Changes at an Antibody Interface with Ribosomal Protein bL21

The target is bL21, a bacterial protein of the large ribosomal subunit, shown here possibly as a single domain. The site is mostly strand, and it is chemically mixed. Basic and acidic side chains sit close together, with only small nonpolar and aromatic patches between them. A binder must therefore match charges of both signs while finding enough surface to pack against. No binding measurement supports what follows: the structures and the outcomes are all computed predictions.

Target sequence: MYAIIETGGKQYRVSEGDTLYIEKLPAQPDETVEIDRVLALVDGDSVKIGSPLVDGARVVLKVVRHGRGKKIIVFKYKAKKNYRRKQGHRQAFTQVTVEKIEA

The binder is an antibody Fv, numbered sequentially along each chain.

Starting design, VH and VL: VH: EVKLVESGGDLVKPGGSLKLSCAASGFTFSSYVMSWVRQTPDKRLEWVATIFKEGKVKYYPDSVKGRFTISRDNAKNTLYLQIDSLKSEDTAIYFCARLFRNVVMDYWGQGTSVTVSS VL: DIVMTQSPATLSVTPGDRVSLSCRASQTVIENVHWYQQKSHESPRLLIKFADELESGIPSRFSGSGSGSDFTLSINSVEPEDVGVYYCQNSVGYPYTFGGGTKLEIK

Co-folded model of the target and the binder:
């Protein structure tokens, strides 16, 4: 079974027990966060599509830590066109584990 | 005081089966993700199973998938590892571990020894 | 699978020495590296979590550093009780993998 959730302006496919690196949440490490923006639930042949949200569904996340990912470099293909300086920028993230998908 | 005590290790023949137990005390067992990790005779550590709090969600590496089954009884504060189709490569000390924030093994048991020999 | 490579395999030191143990991941693990100490005939003990966070109850002479794929465990003044094998472990995703260990010995 998996769900499609929306948080921080992005969508994620999640299954129970998954580790994800998502847009930073305003929660502390070791806290749980409930995501009620569930766009779809898929369980084998059973599919529920939200209109826009699946009613009564939620996903419980455990916050592991916050951090920064790989540097994002505005790069060569576009730089040929615009002569921009290379800049390193790391995206802030929250590492979570999926505790439970509730339908 | 957090305490994890493994048992059930034995000398078994190849193709045999064994069930390991881990008795937990000193914390709310049902609130923690738990793992099994083994240490082979060459002292290497290998993660072999993880089970989530309600006992439904389980993970294994490819080396043991299909032969090992992790389970838990939250009412008895006990973690289990069923080991089937034993191979000589499964010879190891088996530790249970508690996971801090679902990912960090912050407490380990003393281990139970499994030997697979003809 | 992410391979964690530790070096050196064995490190022989004198008490009071500052030592550094290396752990290198085959691909980025960000800061999802944990360090464990295993003394002779004991189970592993957590020392450092998430590359640089000292576990409660661990002496302050231990510290961790690194990010991405290169990590270091440091002991700023080795004591005789620090003899043992040190393992790093990735938890960026499944499977979790351990390094081969560094054995710390006293001369």
């Amino acid at each position: 079974m998996y769900a499609i959730i929306e948080t921080g302006g992005k969508q994620y496919r999640v299954s129970e027990g998954d580790t994800l690196y998502i847009e930073k949440l305003p929660a502390q490490p070791d806290e749980t966060v409930e995501i009620d923006r569930v766009l779809a639930l898929v369980d084998g042949d059973s599919v529920k599509i939200g209109s826009p949200l699946v009613d009564g569904a939620r996903v419980v996340l455990k916050v592991v830590r916050h951090g920064r990912g790989k540097k994002i470099i505005v790069f060569k293909y576009k730089a040929k066109k615009n002569y921009r300086r290379k800049q390193g920028h790391r995206q802030a993230f929250t590492q979570v584990t999926v505790e439970k998908i509730e339908a | 005081e957090v305490k994890l005590v493994e048992s059930g290790g034995d000398l078994v023949k190849p193709g045999g089966s064994l069930k390991l137990s881990c008795a937990a005390s000193g914390f709310t067992f049902s609130s923690y993700v738990m793992s099994w990790v083994r240490q082979t005779p060459d002292k290497r550590l290998e993660w072999v199973a993880t089970i989530f709090k309600e006992g439904k969600v389980k993970y294994y590496p490819d080396s043991v998938k299909g032969r090992f089954t992790i389970s838990r009884d939250n009412a008895k504060n006990t973690l289990y590892l069923q080991i089937d189709s034993l191979k000589s490569e499964d010879t190891a000390i088996y530790f249970c571990a508690r996971l801090f924030r679902n990912v960090v093994m912050d407490y380990w048991g003393q281990g139970t020894s499994v030997t697979v020999s003809s | 699978d992410i391979v964690m490579t530790q070096s050196p395999a064995t490190l022989s030191v004198t008490p009071g020495d500052r030592v550094s143990l290396s752990c290198r991941a085959s691909q980025t693990v960000i800061e999802n590296v944990h360090w464990y100490q295993q003394k002779s005939h004991e189970s592993p003990r957590l020392l450092i979590k998430f590359a640089d966070e000292l576990e409660s109850g661990i002496p302050s002479r231990f510290s961790g550093s690194g990010s991405g794929s290169d990590f270091t465990l440091s002991i700023n003044s080795v004591e005789p009780e620090d003899v043992g094998v040190y393992y790093c472990q990735n938890s960026v995703g499944y499977p979790y993998t351990f390094g081969g260990g560094t054995k710390l010995e006293i001369k």

VH covers target residues around E16, G17, V64 and E99, and VL covers Y21, R65 and F93. Each mutant below is compared with the parent, the best design so far, and replaces it only if predicted to bind better.

1. The first mutant combines three changes in CDR-H2: F to W at position 52, K to Y at 53 and E to N at 54. In the parent, F52 packs on target G17, K53 forms a salt bridge with target E99 while sitting near the like-charged K62, and E54 pairs with target K100. Predicted binding is far weaker, and the parent stays. The model cannot place this mutant reliably, so its new contacts are unknown. A likely factor is that Y53 and N54 carry no charge, which would cost both salt bridges.

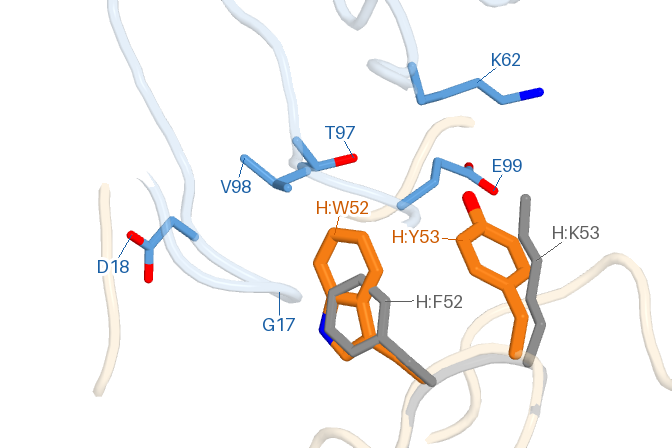
VH K53Y and F52W near target G17, D18, K62, T97, V98 and E99, laid onto the parent's pose, with old side chains gray, new ones orange and target residues blue. In every panel, a dashed line is a polar contact in that particular model; the text follows the consensus of the predictions, so the two can differ.

2. Still in CDR-H2, this mutant carries K to A at position 53, V to Y at 57 and Y to L at 59. K53 bridges to target E99, V57 packs on target E16, and Y59 packs on G17 while its side chain hydrogen-bonds to D18 and to the backbone of E16. The mutant is a much poorer predicted binder, and the parent is kept. Its pose is too uncertain to read contacts from. One plausible cause is L59, whose nonpolar side chain cannot make the tyrosine's hydrogen bonds.

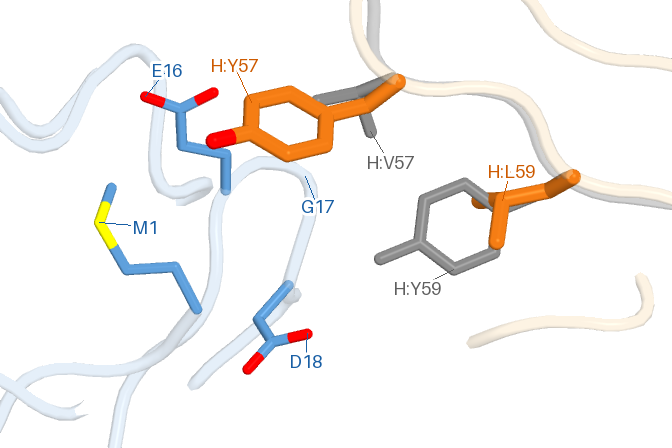
VH Y59L and V57Y near target M1, E16, G17 and D18, laid onto the parent's pose.

3. Here Y becomes G at VH position 59, R becomes K at 101 and N becomes S at 102. Y59 has the contacts just described. R101, in CDR-H3, packs on target P29, D30 and V64 and hydrogen-bonds to the backbone of V64. N102 hydrogen-bonds to T97 and E99. Together the changes are predicted to be strongly deleterious, so none is carried forward. No trustworthy pose emerges. Glycine has no side chain with which to replace the tyrosine's packing or hydrogen bonds, which probably contributes.

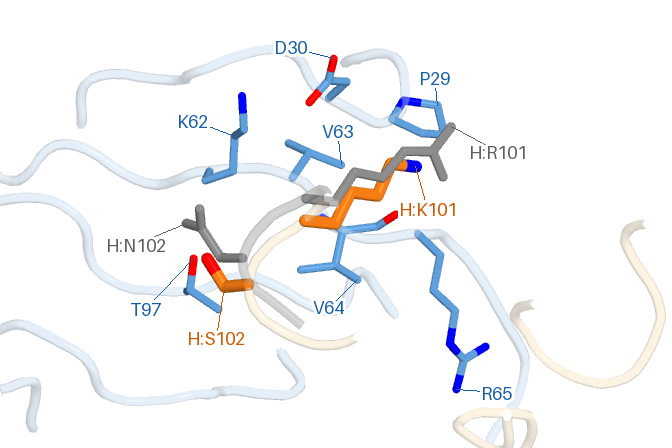
VH R101K and N102S near target P29, D30, K62, V63, V64, R65 and T97, laid onto the parent's pose.

4. The next mutant spans both chains: V to I at VH position 103, N to H at VL 32 and F to W at VL 50. V103 packs on target V64, N32 hydrogen-bonds to Y21 and Q95, and F50 packs on V64 and R65. Predicted affinity falls sharply, and the parent remains. The modelled complex is unreliable, so the contacts cannot settle why. All three new side chains are larger, and crowding is one possibility.

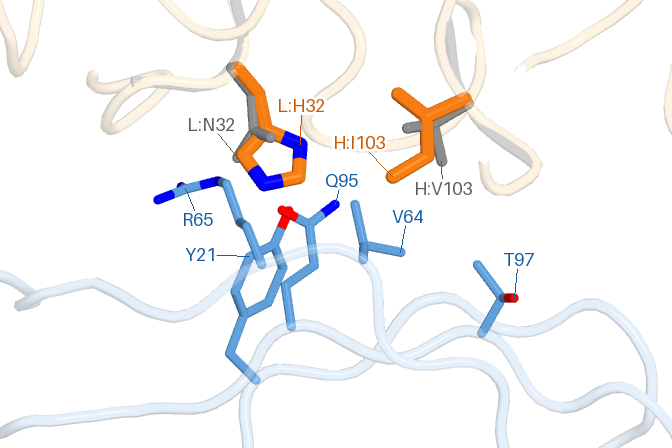
VL N32H and VH V103I near target Y21, V64, R65, Q95 and T97, laid onto the parent's pose.

5. Returning to CDR-H2, this mutant has K to Y at position 53, E to S at 54 and V to I at 57. The first two parent residues hold the salt bridges to target E99 and K100, and V57 packs on E16. The set is expected to hurt badly, and the parent is unchanged. Again the pose gives no dependable contacts. The loss of two charged side chains facing charged partners is a reasonable explanation, while the effect of I57 cannot be separated out.

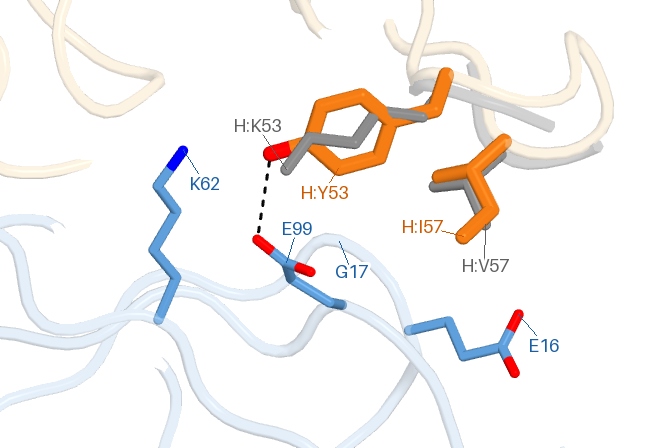
VH K53Y and V57I near target E16, G17, K62 and E99.

6. This mutant joins K to Y at VH position 53 with L to N at VH 99 and S to D at VL 91. K53 bridges to target E99, L99 has no lasting contact with the target, and S91 only grazes Y21 and Q95. Predicted binding is again far weaker, leaving the parent in place. With no credible pose, the damage cannot be assigned. Losing the positive charge opposite E99 may be part of it.

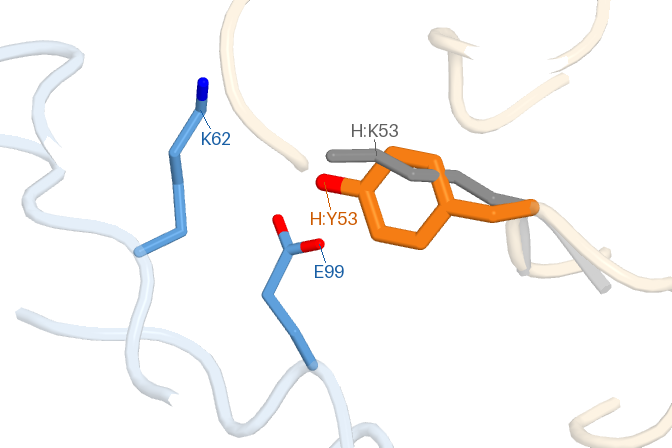
VH K53Y near target K62 and E99, laid onto the parent's pose.

7. All three changes now fall in VL: N to S at position 32, V to F at 92 and Y to W at 94. N32 hydrogen-bonds to target Y21 and Q95. V92 packs on Y21 and hydrogen-bonds to it through its own backbone, and Y94 lies at the edge of G17. This mutant is a better predicted binder, by a clear margin, and becomes the parent. S32 keeps only the bond to Y21, and F92 packs on Y21 without the backbone bond. W94 gains a side-chain hydrogen bond to the backbone of G17, which may offset those losses.

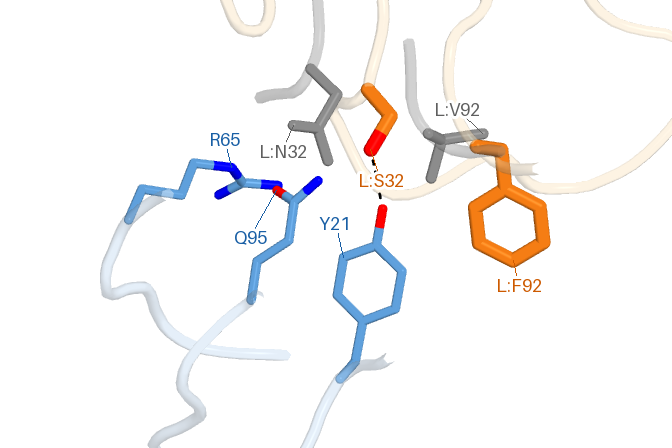
VL N32S and V92F near target Y21, R65 and Q95.

8. From the new parent, E goes to A at VH position 54, S to N at VL 32 and F to V at VL 92. E54 pairs with target K100, S32 hydrogen-bonds to Y21, and F92 packs on Y21. The combination is predicted to be deleterious, though less severely than the earlier failures, and the parent is retained. N32 regains its bond to Q95 and V92 its backbone bond to Y21, but A54 touches nothing steadily. The uncharged alanine's loss of the K100 bridge is the likeliest cost.

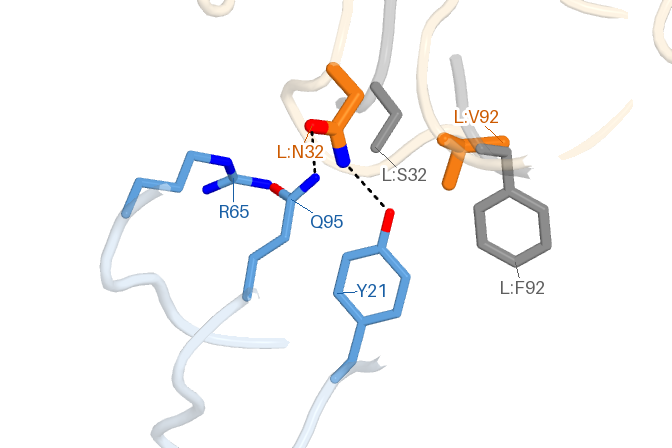
VL S32N and F92V near target Y21, R65 and Q95.

9. The changes here are K to Y at VH position 53, F to L at VL 50 and F to R at VL 92. K53 bridges to target E99, F50 packs on V64 and R65, and F92 packs on Y21. Predicted affinity drops by a large amount, so the parent stands. No firm pose is available. Leucine is smaller than phenylalanine and may cover less of V64 and R65, but the three effects remain tangled.

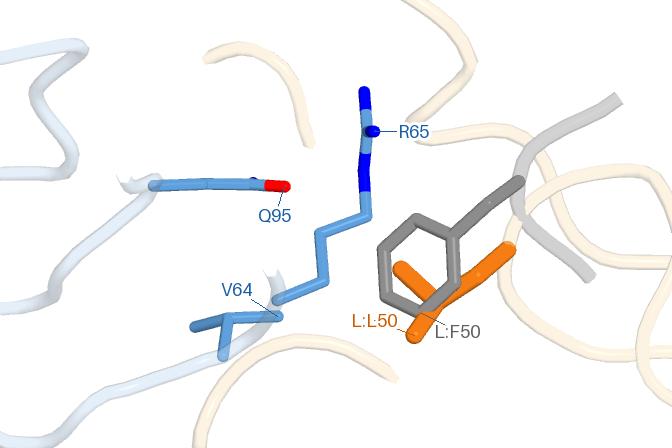
VL F50L near target V64, R65 and Q95.

10. This mutant stays in VL, with I to L at position 30, S to G at 91 and F to R at 92. I30 packs on target F93, S91 makes no steady contact, and F92 packs on Y21. Predicted binding is plainly stronger, and the mutant becomes the parent. L30 packs on both Y21 and F93, and its backbone hydrogen-bonds to R65. R92 packs on Y21 and bonds to it through its backbone, while VH Y59 regains D18. The broader nonpolar contact of L30 probably helps. R92 was also in the failed mutant 9, so it does not by itself rule out a gain.

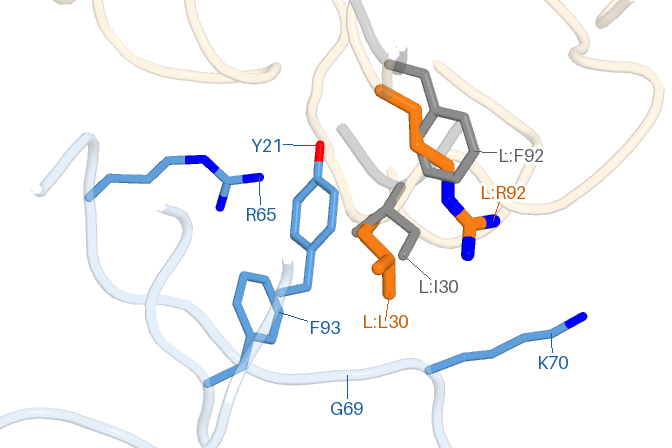
VL I30L and F92R near target Y21, R65, G69, K70 and F93.

11. Next come T to D at VL position 28, R to Y at 92 and G to F at 93. T28 packs on target K70, R92 contacts Y21 by packing and a backbone hydrogen bond, and G93 lies beside T19. The mutant is expected to bind much more weakly, and the parent holds. Y92 keeps both of the arginine's contacts, F93 adds packing on Y21, and VL E31 gains a salt bridge with R65. But D28 loses most of its contact with K70, L30 loses its backbone bond to R65, and W94 loses G17. Those losses may matter, yet they do not fully explain so large a drop.

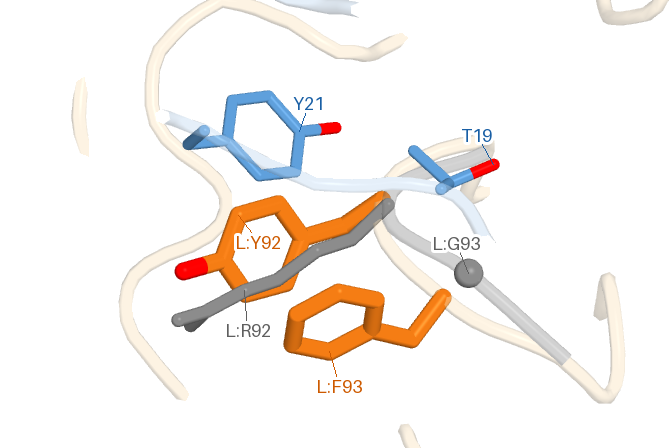
VL R92Y and G93F near target T19 and Y21.

12. F to W at VH position 52 is combined with L to I at VL 30 and R to V at VL 92. F52 packs on target G17, L30 on Y21 and F93, and R92 on Y21. The result is a far poorer predicted binder, and nothing is carried forward. W52 reaches T97 as well as G17, and I30 keeps all of the leucine's contacts. V92 keeps its backbone bond but no longer packs on Y21, perhaps because it is shorter. Elsewhere, Y59 loses D18 and W94 loses G17, so extra tryptophan contact does not make up the difference.

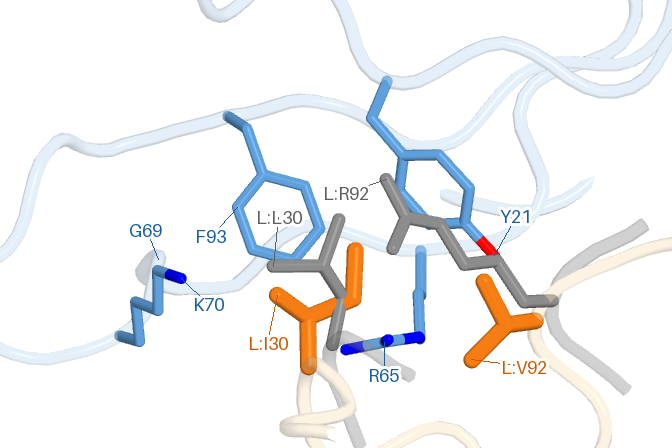
VL L30I and R92V near target Y21, R65, G69, K70 and F93.

13. This mutant takes S to D at VH position 31, N to D at VH 102 and G to S at VL 91. S31 makes no steady contact, N102 hydrogen-bonds to target T97 and E99, and G91 only skims Y21 and Q95. It is predicted to be strongly deleterious, and the parent continues. D102 keeps T97 but loses its bond to E99, and now sits near that like charge, so repulsion is a sensible inference. VL L30 and S32 also lose their hydrogen bonds to R65, even though E31 gains a salt bridge there.

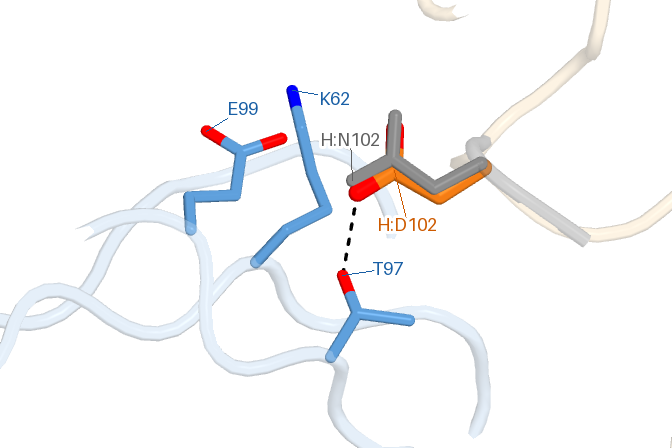
VH N102D near target K62, T97 and E99.

14. Three VH changes follow: K to Y at position 53, Y to E at 59 and R to L at 101. K53 bridges to target E99, Y59 bonds to E16 and D18, and R101 now has a salt bridge with D30 besides its packing and its bond to the V64 backbone. Predicted affinity falls heavily, and the parent survives. The pose is not dependable. On charge alone, E59 would face acidic E16 and D18, while L101 could not pair with D30.

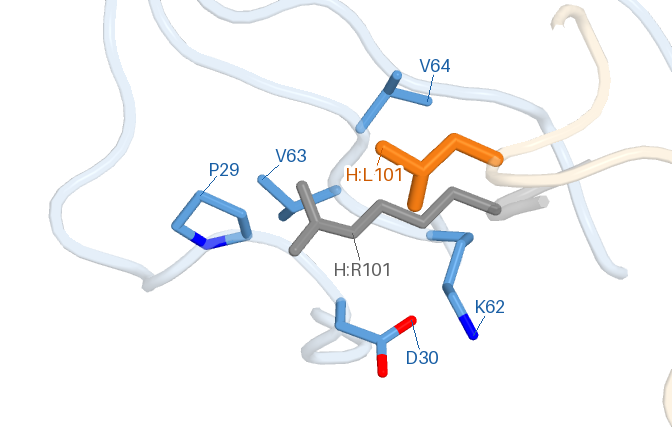
VH R101L near target P29, D30, K62, V63 and V64, laid onto the parent's pose.

15. The last mutant has F to W at VH position 52, Y to L at VH 59 and F to W at VL 50. F52 packs on target G17, Y59 packs there too and bonds to E16 and D18, and F50 packs on V64 and R65. The mutant is predicted to bind far more weakly, so the parent remains. The antibody shifts on the target: W52 packs on I4, L59 on I49, and W50 only brushes G9 and K10. Losing Y59's polar contacts may help to release the original placement, but no single change can be blamed.

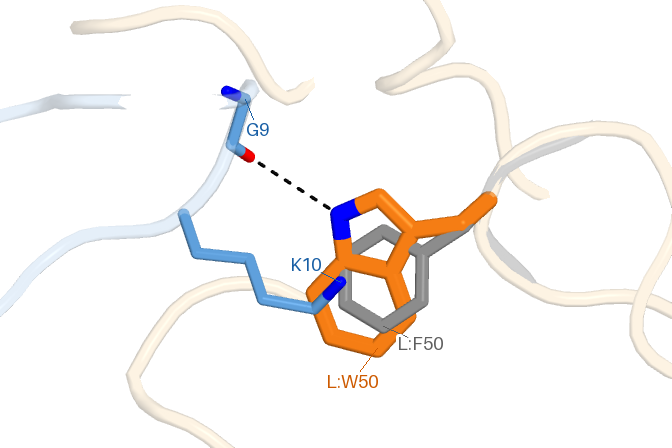
VL F50W near target G9 and K10, with the old binder laid onto the new pose.

The best design is therefore the tenth mutant, with a large predicted gain over the start. It carries L30, S32, G91, R92 and W94 in VL, and its VH is unchanged.

Final design, VH and VL: VH: EVKLVESGGDLVKPGGSLKLSCAASGFTFSSYVMSWVRQTPDKRLEWVATIFKEGKVKYYPDSVKGRFTISRDNAKNTLYLQIDSLKSEDTAIYFCARLFRNVVMDYWGQGTSVTVSS VL: DIVMTQSPATLSVTPGDRVSLSCRASQTVLESVHWYQQKSHESPRLLIKFADELESGIPSRFSGSGSGSDFTLSINSVEPEDVGVYYCQNGRGWPYTFGGGTKLEIK

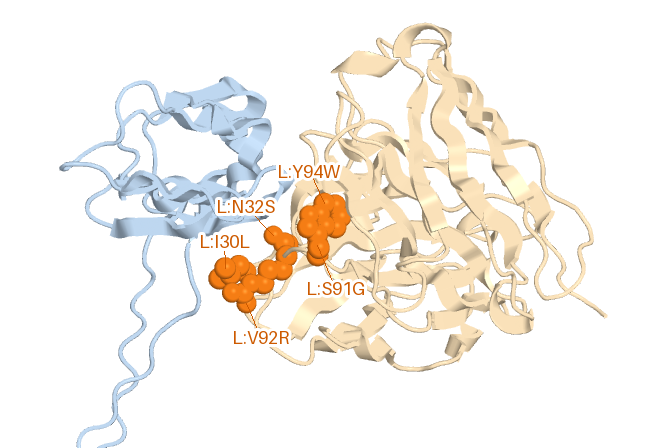
The whole final complex, with the target pale blue, the binder pale orange and the side chains that differ from the start shown as orange spheres.

What this target wants, as far as the predictions go, is a VH surface with well-placed charge and polarity beside a VL surface that grips Y21. In VH, they favor a positive side chain at 53 opposite E99, a tyrosine at 59 for E16, G17 and D18, an arginine at 101 for D30 and V64, and an uncharged asparagine at 102 for T97 and E99. Every replacement tried at these positions fails, though always in company. An acid at 59 or 102 looks especially risky beside the target's own acids. The negative charge at 54 is also worth keeping, with less certainty, because its K100 bridge is absent from the final contacts. Phenylalanine at VH 52 and VL 50, and valine at VH 57 and 103, are safer than the alternatives tried; greater bulk brings no predicted gain at any of them.

In VL, the predictions favor leucine at 30 against Y21 and F93, a small polar serine at 32 for Y21, R65 and Q95, and tryptophan at 94 for the G17 backbone. Glycine at 91 and arginine at 92 belong to the best combination, but their separate value is unproven, and tyrosine at 92 keeps the same contacts in a mutant that fails. A new contact is not enough if it costs the hydrogen bonds and charge pairs already in place.